# Side-chain swaps in a minibinder against a DUF2513 protein

The target is a DUF2513 domain-containing protein from Sphingomonadaceae, possibly just one domain of it. Its binding site centres on a helix bearing acidic and hydrophobic side chains, flanked by loops.

Target sequence: MKRDMDKVRGVMLALEAKTGPFVLTYDTPSMGGTDDGAETVEYIVLLHSGGFLESTQRNVYRLSWAGHEFLDSVRDPEIWRQTKDGAAKIGSWSITLLGELAKGFLRAKAASLGLPIG

Starting minibinder, 94 residues: SEEGIKAMRKQVYRLLMEYFGDDPKLDVKDLKEDEVKVRELEDKDGNIVYIVAFKPANKENEIAIFVKPTYTDAEIVDLIRNPENSEPPEITNV

Folding the sequences together gives this model.
Amino acid sequence: MKRDMDKVRGVMLALEAKTGPFVLTYDTPSMGGTDDGAETVEYIVLLHSGGFLESTQRNVYRLSWAGHEFLDSVRDPEIWRQTKDGAAKIGSWSITLLGELAKGFLRAKAASLGLPIG
Amino acid sequence: SEEGIKAMRKQVYRLLMEYFGDDPKLDVKDLKEDEVKVRELEDKDGNIVYIVAFKPANKENEIAIFVKPTYTDAEIVDLIRNPENSEPPEITNV
């Protein structure tokens, strides 16, 4: 299945905005740019398999710590644009690569603002 | 496949009408077949799993279940009644 990384990011943003966990069987709206609840569920399963969601009980999901860290790295729309452009040049769209690229662009931005970075 | 998706949609729609057409808790009497959404997944072992979602008129959001092609009508009806018993697949990570 081909992933749309804008929908990946969009679903994660929508999950972050929820007051409580996502309940698969009772809370399946379209979200984050998905077309319907079935597509939302497809992205939930994808994100969980990648370690960006955690399940506290069957059919109940929330962002994992890794999911929050990835989302923070790509939250800025300009960083996200740069990250997608970088991924296109490399020819890889793995979520791990996208996270590393986004962190690199964030470090460059921090350096340009005179902020300490490691 | 596209054929598998169409077959699953038709099967679930038939079961909704047959078993839930006048159910007061799950109002689907006016649901159209194309409003039953079906997506196809492949789990980590290569087995096909369908995501099936539909919105009863008396619910705010869609109900979704995971259905395998090997499930019987009775198993699907049971999942529609008890969607919390549906088991999400593990899929291959990127």

All structures and binding effects here are computed rather than measured, and may be mistaken. Each design is made from, and compared with, the template: the best design so far. Swaps are always in the binder, and target residues are marked as such.

## F to Y at position 66, N to I at position 85

Q: At your best estimate, do these swaps strengthen, weaken or preserve binding?

A: They weaken it greatly, by this prediction. F66, in strand 3, rests against target L24, V41 and V45, while loop residue N85 only grazes target R58. The variant has no reliable pose. A hydroxyl may be costly to bury in that hydrophobic patch, though neither swap is tested alone.

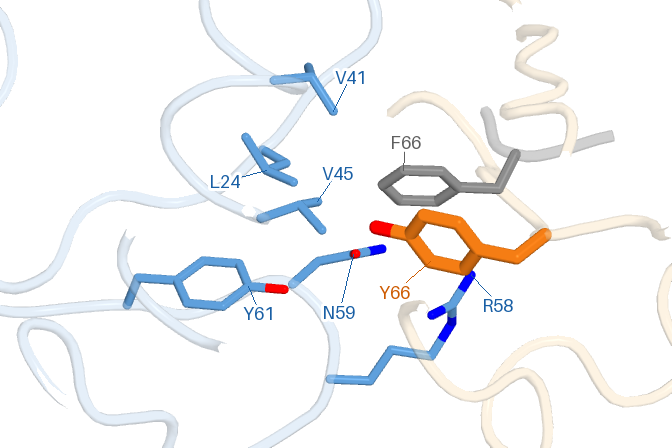
F to Y at position 66 near target L24, V41 and V45, with the old side chain gray, the new one orange and target residues blue. Throughout, dashed lines are the polar contacts of just the one model drawn; the text counts only contacts that most of the models share.

## A to L at position 64

Q: For this strand 3 variant, which way does binding move, if at all?

A: Downward: predicted binding deteriorates sharply. A64 sits against target T28, and with leucine the binder cannot be placed confidently. The space probably fits a methyl group but not a larger, branched chain.

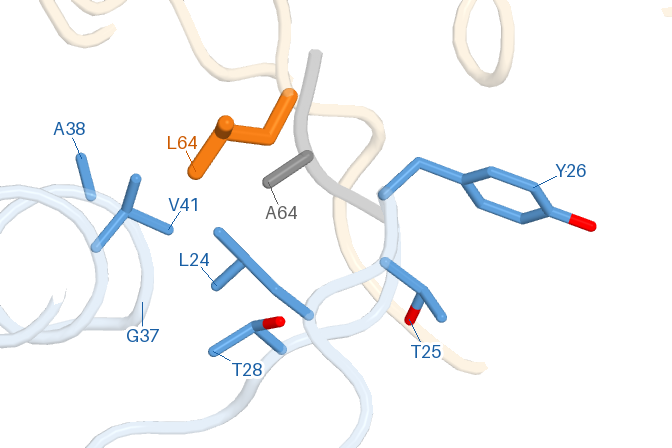
A to L at position 64, near target L24, T28 and V41.

## F to K at position 66

Q: Is lysine at this strand 3 position favourable or unfavourable for binding?

A: Strongly unfavourable, as modelled. The phenylalanine ring covers target L24, V41 and V45, whereas lysine yields no dependable complex. These hydrophobic residues presumably offer nothing to compensate a buried charge.

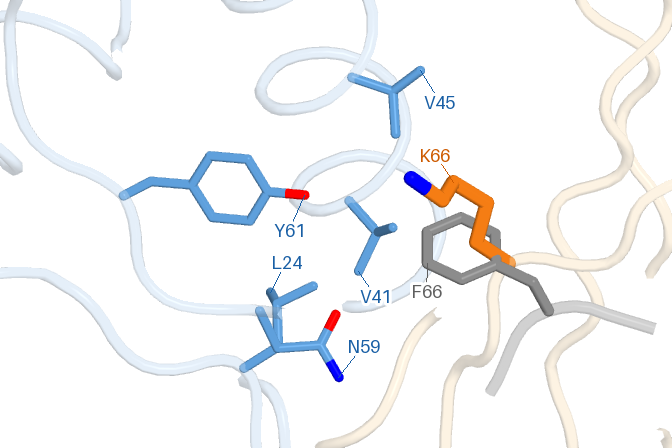
F to K at position 66, beside target L24, V41 and V45.

## A to S at position 64, P to S at position 83

Q: Should this double serine variant be considered a downgrade from the template?

A: Yes, a large predicted downgrade. A64 meets target T28 and loop residue P83 meets target T25, but the variant's placement is uncertain. Serine makes both spots more polar and removes proline's restraint on the loop; either effect could matter.

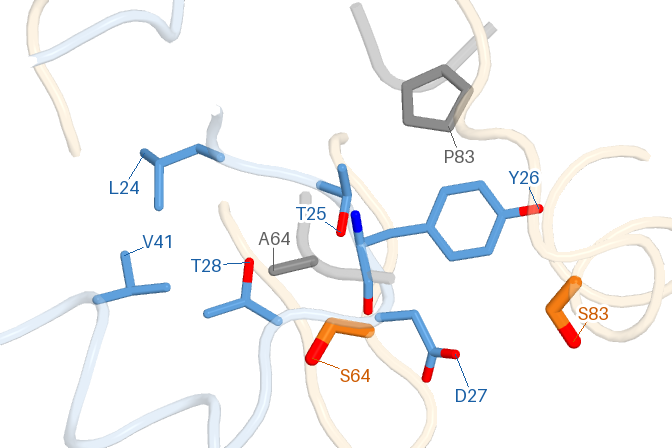
A to S at position 64 and P to S at position 83, with target T25, Y26 and T28.

## I to F at position 51, E to L at position 84

Q: Would you rate this pair positive, negative or null for affinity?

A: Negative, most likely, by a wide predicted margin. I51, in strand 2, nestles against target A38, V41 and E42. Loop residue E84 hydrogen-bonds to target Y26 and, through its backbone, to target R58 and N59. No trustworthy pose emerges after the swaps. Phenylalanine may crowd the helix, and leucine's side chain cannot hydrogen-bond.

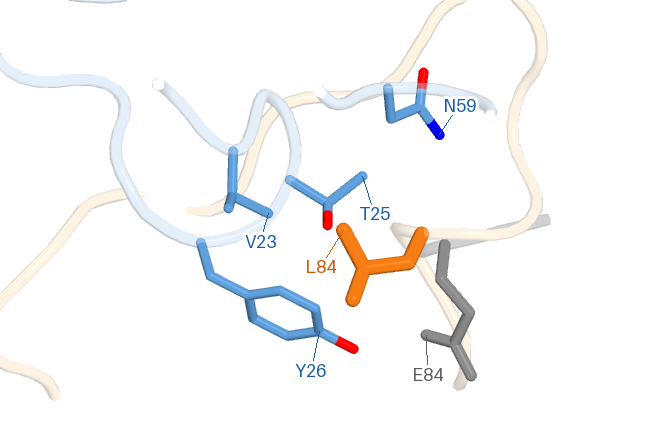
E to L at position 84, overlaid on the template's pose, with target T25, Y26 and N59.

## S to R at position 86

Q: Would you estimate that arginine in this loop strengthens, weakens or preserves binding?

A: It weakens binding severely, by this computed estimate. S86 makes a backbone hydrogen bond to target N59, and the variant has no convincing placement. Arginine could make the same bond, so that contact does not explain the loss.

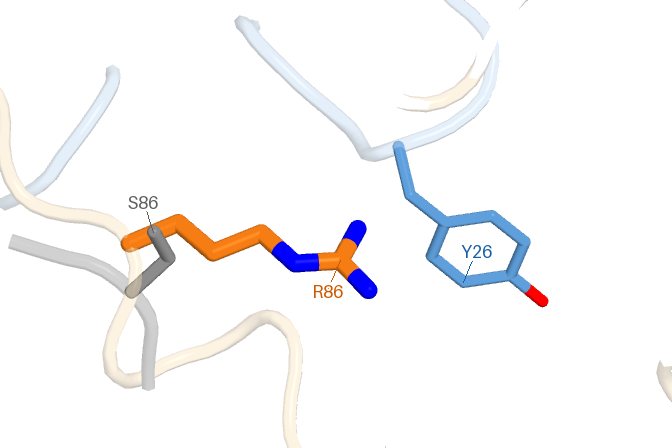
S to R at position 86, with target Y26.

## I to R at position 51, P to K at position 88

Q: With these two basic residues, what is the direction of any change in binding?

A: Steeply downward, in the prediction. I51 lies against target A38, V41 and E42, and loop residue P88 against target L24 and N59. The variant's contacts cannot be assigned. Both swaps bring long, charged chains to partly hydrophobic surfaces, a plausible mismatch.

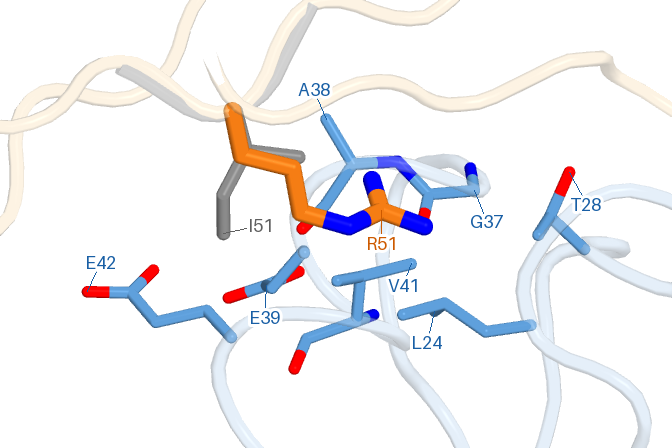
I to R at position 51, overlaid on the template's pose, with target A38, V41 and E42.

## K to W at position 37, P to H at position 88

Q: Are these two aromatic replacements favourable or unfavourable for binding?

A: Predicted to be very unfavourable. K37, in strand 1, touches target D36, while P88 touches target L24 and N59. No reliable complex results. Losing a positive charge beside an acid may hurt, as may losing the compact, rigid proline.

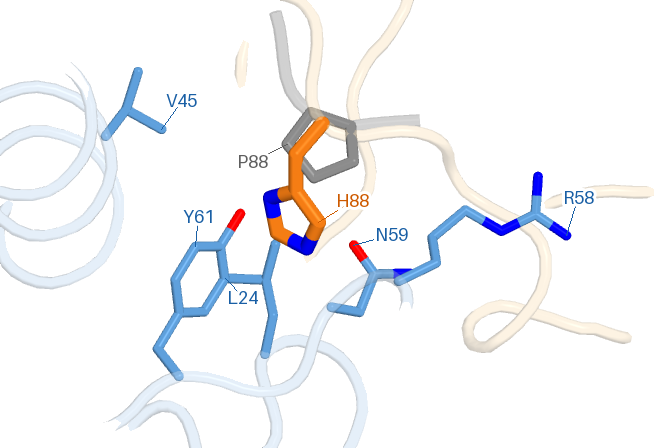
P to H at position 88, overlaid on the template's pose, with target L24, V45 and N59.

## N to D at position 93

Q: Is this variant, with an acid near the binder's C-terminus, a downgrade from the template?

A: No, a predicted upgrade, and it becomes the template. N93 lies against target S49 and G50, whereas D93 only brushes target L46. Elsewhere, P83 gains contact with target Y26. The negative charge might suit nearby target R3, but the contacts do not clearly explain the gain.

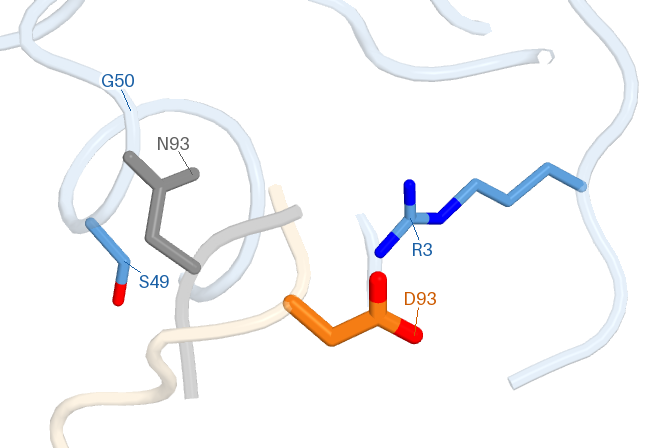
N to D at position 93, near target R3, S49 and G50.

## I to P at position 91

Q: Is proline in this loop positive, negative or null for affinity?

A: Most likely negative, with a large computed loss. I91 covers target V45 and L46, while P91 sits farther along, against target H48 and S49. Proline probably gives up useful hydrophobic packing and may redirect the backbone.

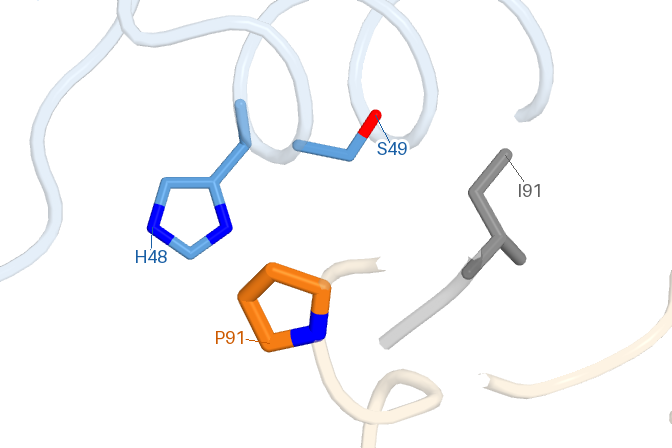
I to P at position 91, with the old binder overlaid on the new pose beside target H48 and S49.

## R to K at position 39, I to D at position 51

Q: What is your best estimate: does this pair strengthen, weaken or preserve binding?

A: It greatly weakens predicted binding. R39, in strand 1, forms salt bridges with target D36 and E42, and I51 also touches target E42. The variant cannot be positioned reliably. Lysine keeps the charge but has fewer hydrogen-bond donors, while aspartate replaces a hydrophobic contact with a charge the acidic helix may repel.

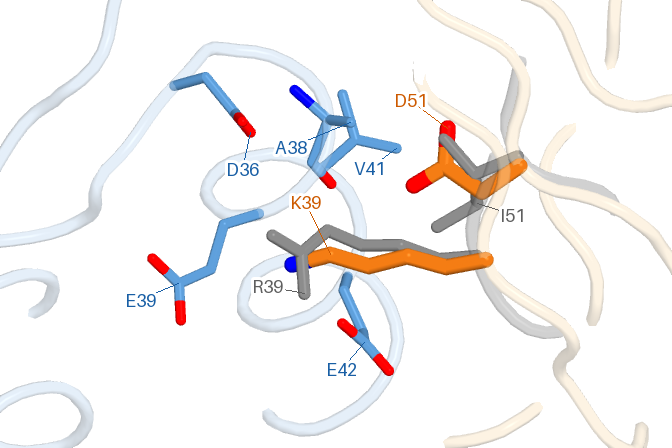
R to K at position 39 and I to D at position 51, overlaid on the template's pose, with target D36, E39 and E42.

## D to E at position 93

Q: With the longer acid, in which direction does binding change, if any?

A: No directional change: predicted binding is about the same. Where D93 skims target L46, E93 reaches target S49, G50, S94 and I95 and hydrogen-bonds to the backbone of target I95 and T96. E84 loses its backbone bond to target N59, possibly offsetting those gains. The template keeps D93.

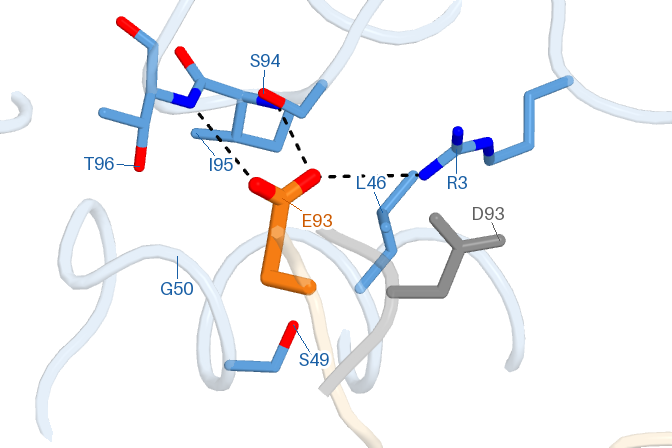
D to E at position 93, near target G50, S94, I95 and T96.

## I to Y at position 51, E to D at position 62

Q: Is this combination favourable or unfavourable for binding?

A: Highly unfavourable, by prediction. I51 fits against target A38, V41 and E42, while loop residue E62 hydrogen-bonds to the backbone of target G37 and A38, close to the like charge of target D36. The new pose is unresolved. Tyrosine may be too bulky, and aspartate keeps the charge while shortening the reach.

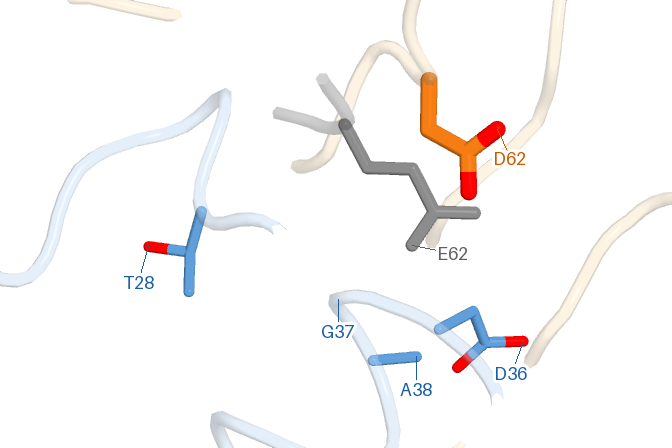
E to D at position 62, with target T28, D36, G37 and A38.

## T to Y at position 92, V to T at position 94

Q: Should these swaps in the binder's tail count as a downgrade?

A: No, a modelled upgrade, and both enter the template. T92 has no steady contact, whereas Y92 lightly touches target L46 and S49. V94 grazes target R3 and S94, whereas T94 makes a backbone hydrogen bond to target R3. P89 loses contact with target V45. The tail may settle better, though neither swap can be credited alone.

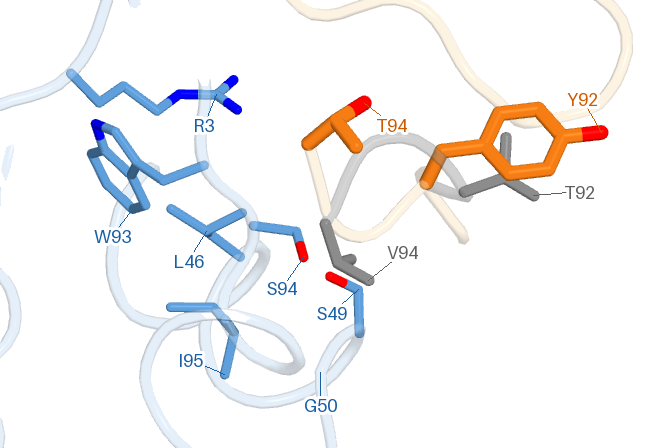
T to Y at position 92 and V to T at position 94, near target R3, L46 and S49.

## E to W at position 62, E to R at position 84

Q: How would you rate replacing these loop acids: positive, negative or null for affinity?

A: Positive, most likely, as computed, and both swaps carry forward. W62 keeps the backbone bond to target T28, trades a hydrogen bond to target G37 for one to target S30, and lies against target D36 and G37. R84 retains packing with target Y26 and a backbone bond to target N59, but loses the hydrogen bonds to target Y26 and R58.

Neighbours shift too: N85 gains a backbone bond to target R58, while A64 leaves target T28 and F66 leaves target L24. Replacing repulsion near target D36 with ring packing may help, but the swaps are not separated.

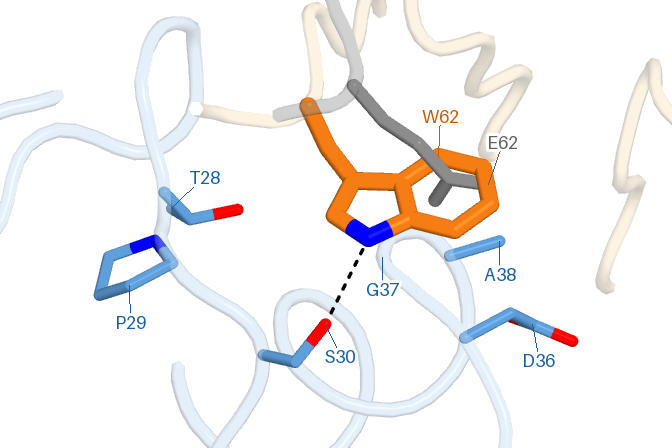
E to W at position 62, with target T28, S30, D36 and G37.

## W to D at position 62, I to K at position 91

Q: By your estimate, do these charged loop residues strengthen, weaken or preserve binding?

A: They weaken it substantially, by this prediction. D62 keeps the backbone bond to target T28 but loses tryptophan's contacts with target S30 and D36. K91 merely grazes target S49, where I91 covers target V45 and L46. Both the restored acid and the lost hydrophobic packing are plausible causes.

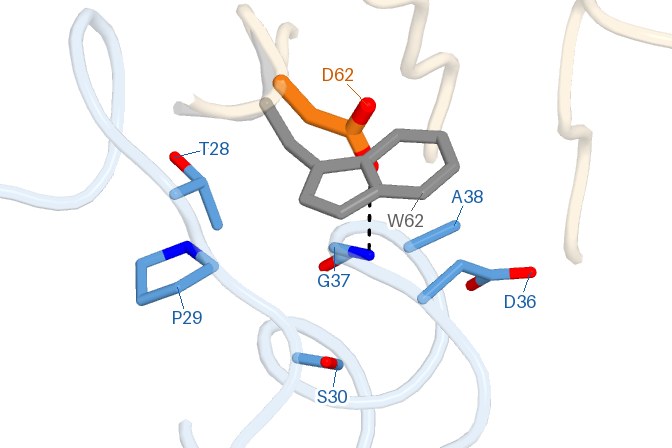
W to D at position 62, with target T28, S30 and D36.

## I to W at position 51, D to S at position 93

Q: For this variant, which direction does any change in binding take?

A: Downward: modelled binding deteriorates greatly. I51 still meets target A38, V41 and E42. In the current template, D93 hydrogen-bonds to target T96 and to the backbone of target I95 and T96. The variant lacks a credible pose. Tryptophan may overfill its space, and serine may not reproduce the carboxylate's bonds.

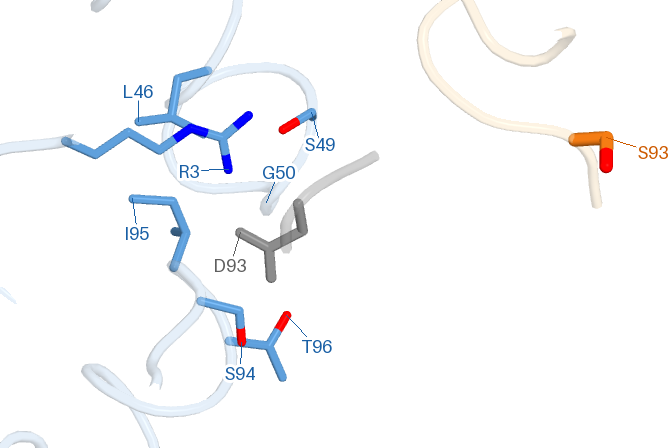
D to S at position 93, overlaid on the template's pose, with target R3, I95 and T96.

## K to E at position 37, L to V at position 41

Q: Are these strand 1 swaps favourable or unfavourable for binding?

A: Unfavourable, with a large predicted loss. Like K37, E37 touches target D36, but now brings a like charge, despite new hydrogen bonds to the backbone of target G37 and A38. L41 reaches target E42 and V45, whereas the binder's shorter V41 reaches only the former. Repulsion, reduced packing or both may be responsible.

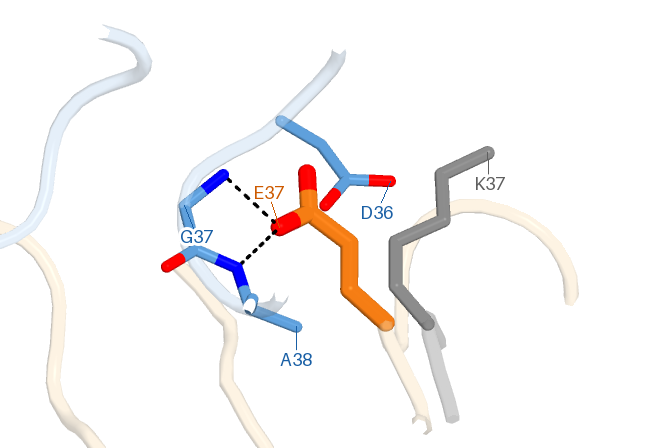
K to E at position 37, with target D36, G37 and A38.

## The best design overall

The best design carries E to W at position 62, E to R at position 84, T to Y at position 92, N to D at position 93 and V to T at position 94. It is predicted to bind far better than the start, with a confidently modelled interface.

Its sequence: SEEGIKAMRKQVYRLLMEYFGDDPKLDVKDLKEDEVKVRELEDKDGNIVYIVAFKPANKENWIAIFVKPTYTDAEIVDLIRNPRNSEPPEIYDT

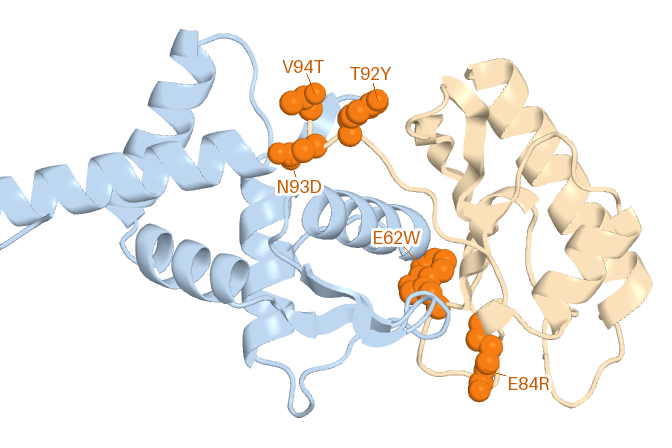
The whole complex, with the target pale blue, the binder pale orange and side chains that differ from the start as orange spheres.

## What this target wants from a binder

Along the target helix, the predictions favour hydrophobic binder residues: L41, I51, F66 and I91. Single swaps argue against lysine at 66, proline at 91 and leucine in place of the small A64. Every design with an aromatic or charged residue at 51 fares far worse, although each carries a second swap.

Near target D36, E39 and E42, the predictions favour basic K37 and R39 and an uncharged ring at 62, with acids at 37 and 62 best avoided. This evidence also comes from paired swaps.

The binder loop from 83 to 88 holds target Y26, R58 and N59 through proline packing, backbone hydrogen bonds and a salt bridge from E87. The favoured designs keep both prolines and S86, and can accommodate arginine at 84.

In the tail, the backbone at 92 and 93 bonds to target R3. Here the predictions favour an acid at 93, facing target I95 and T96, with aspartate and glutamate faring about equally.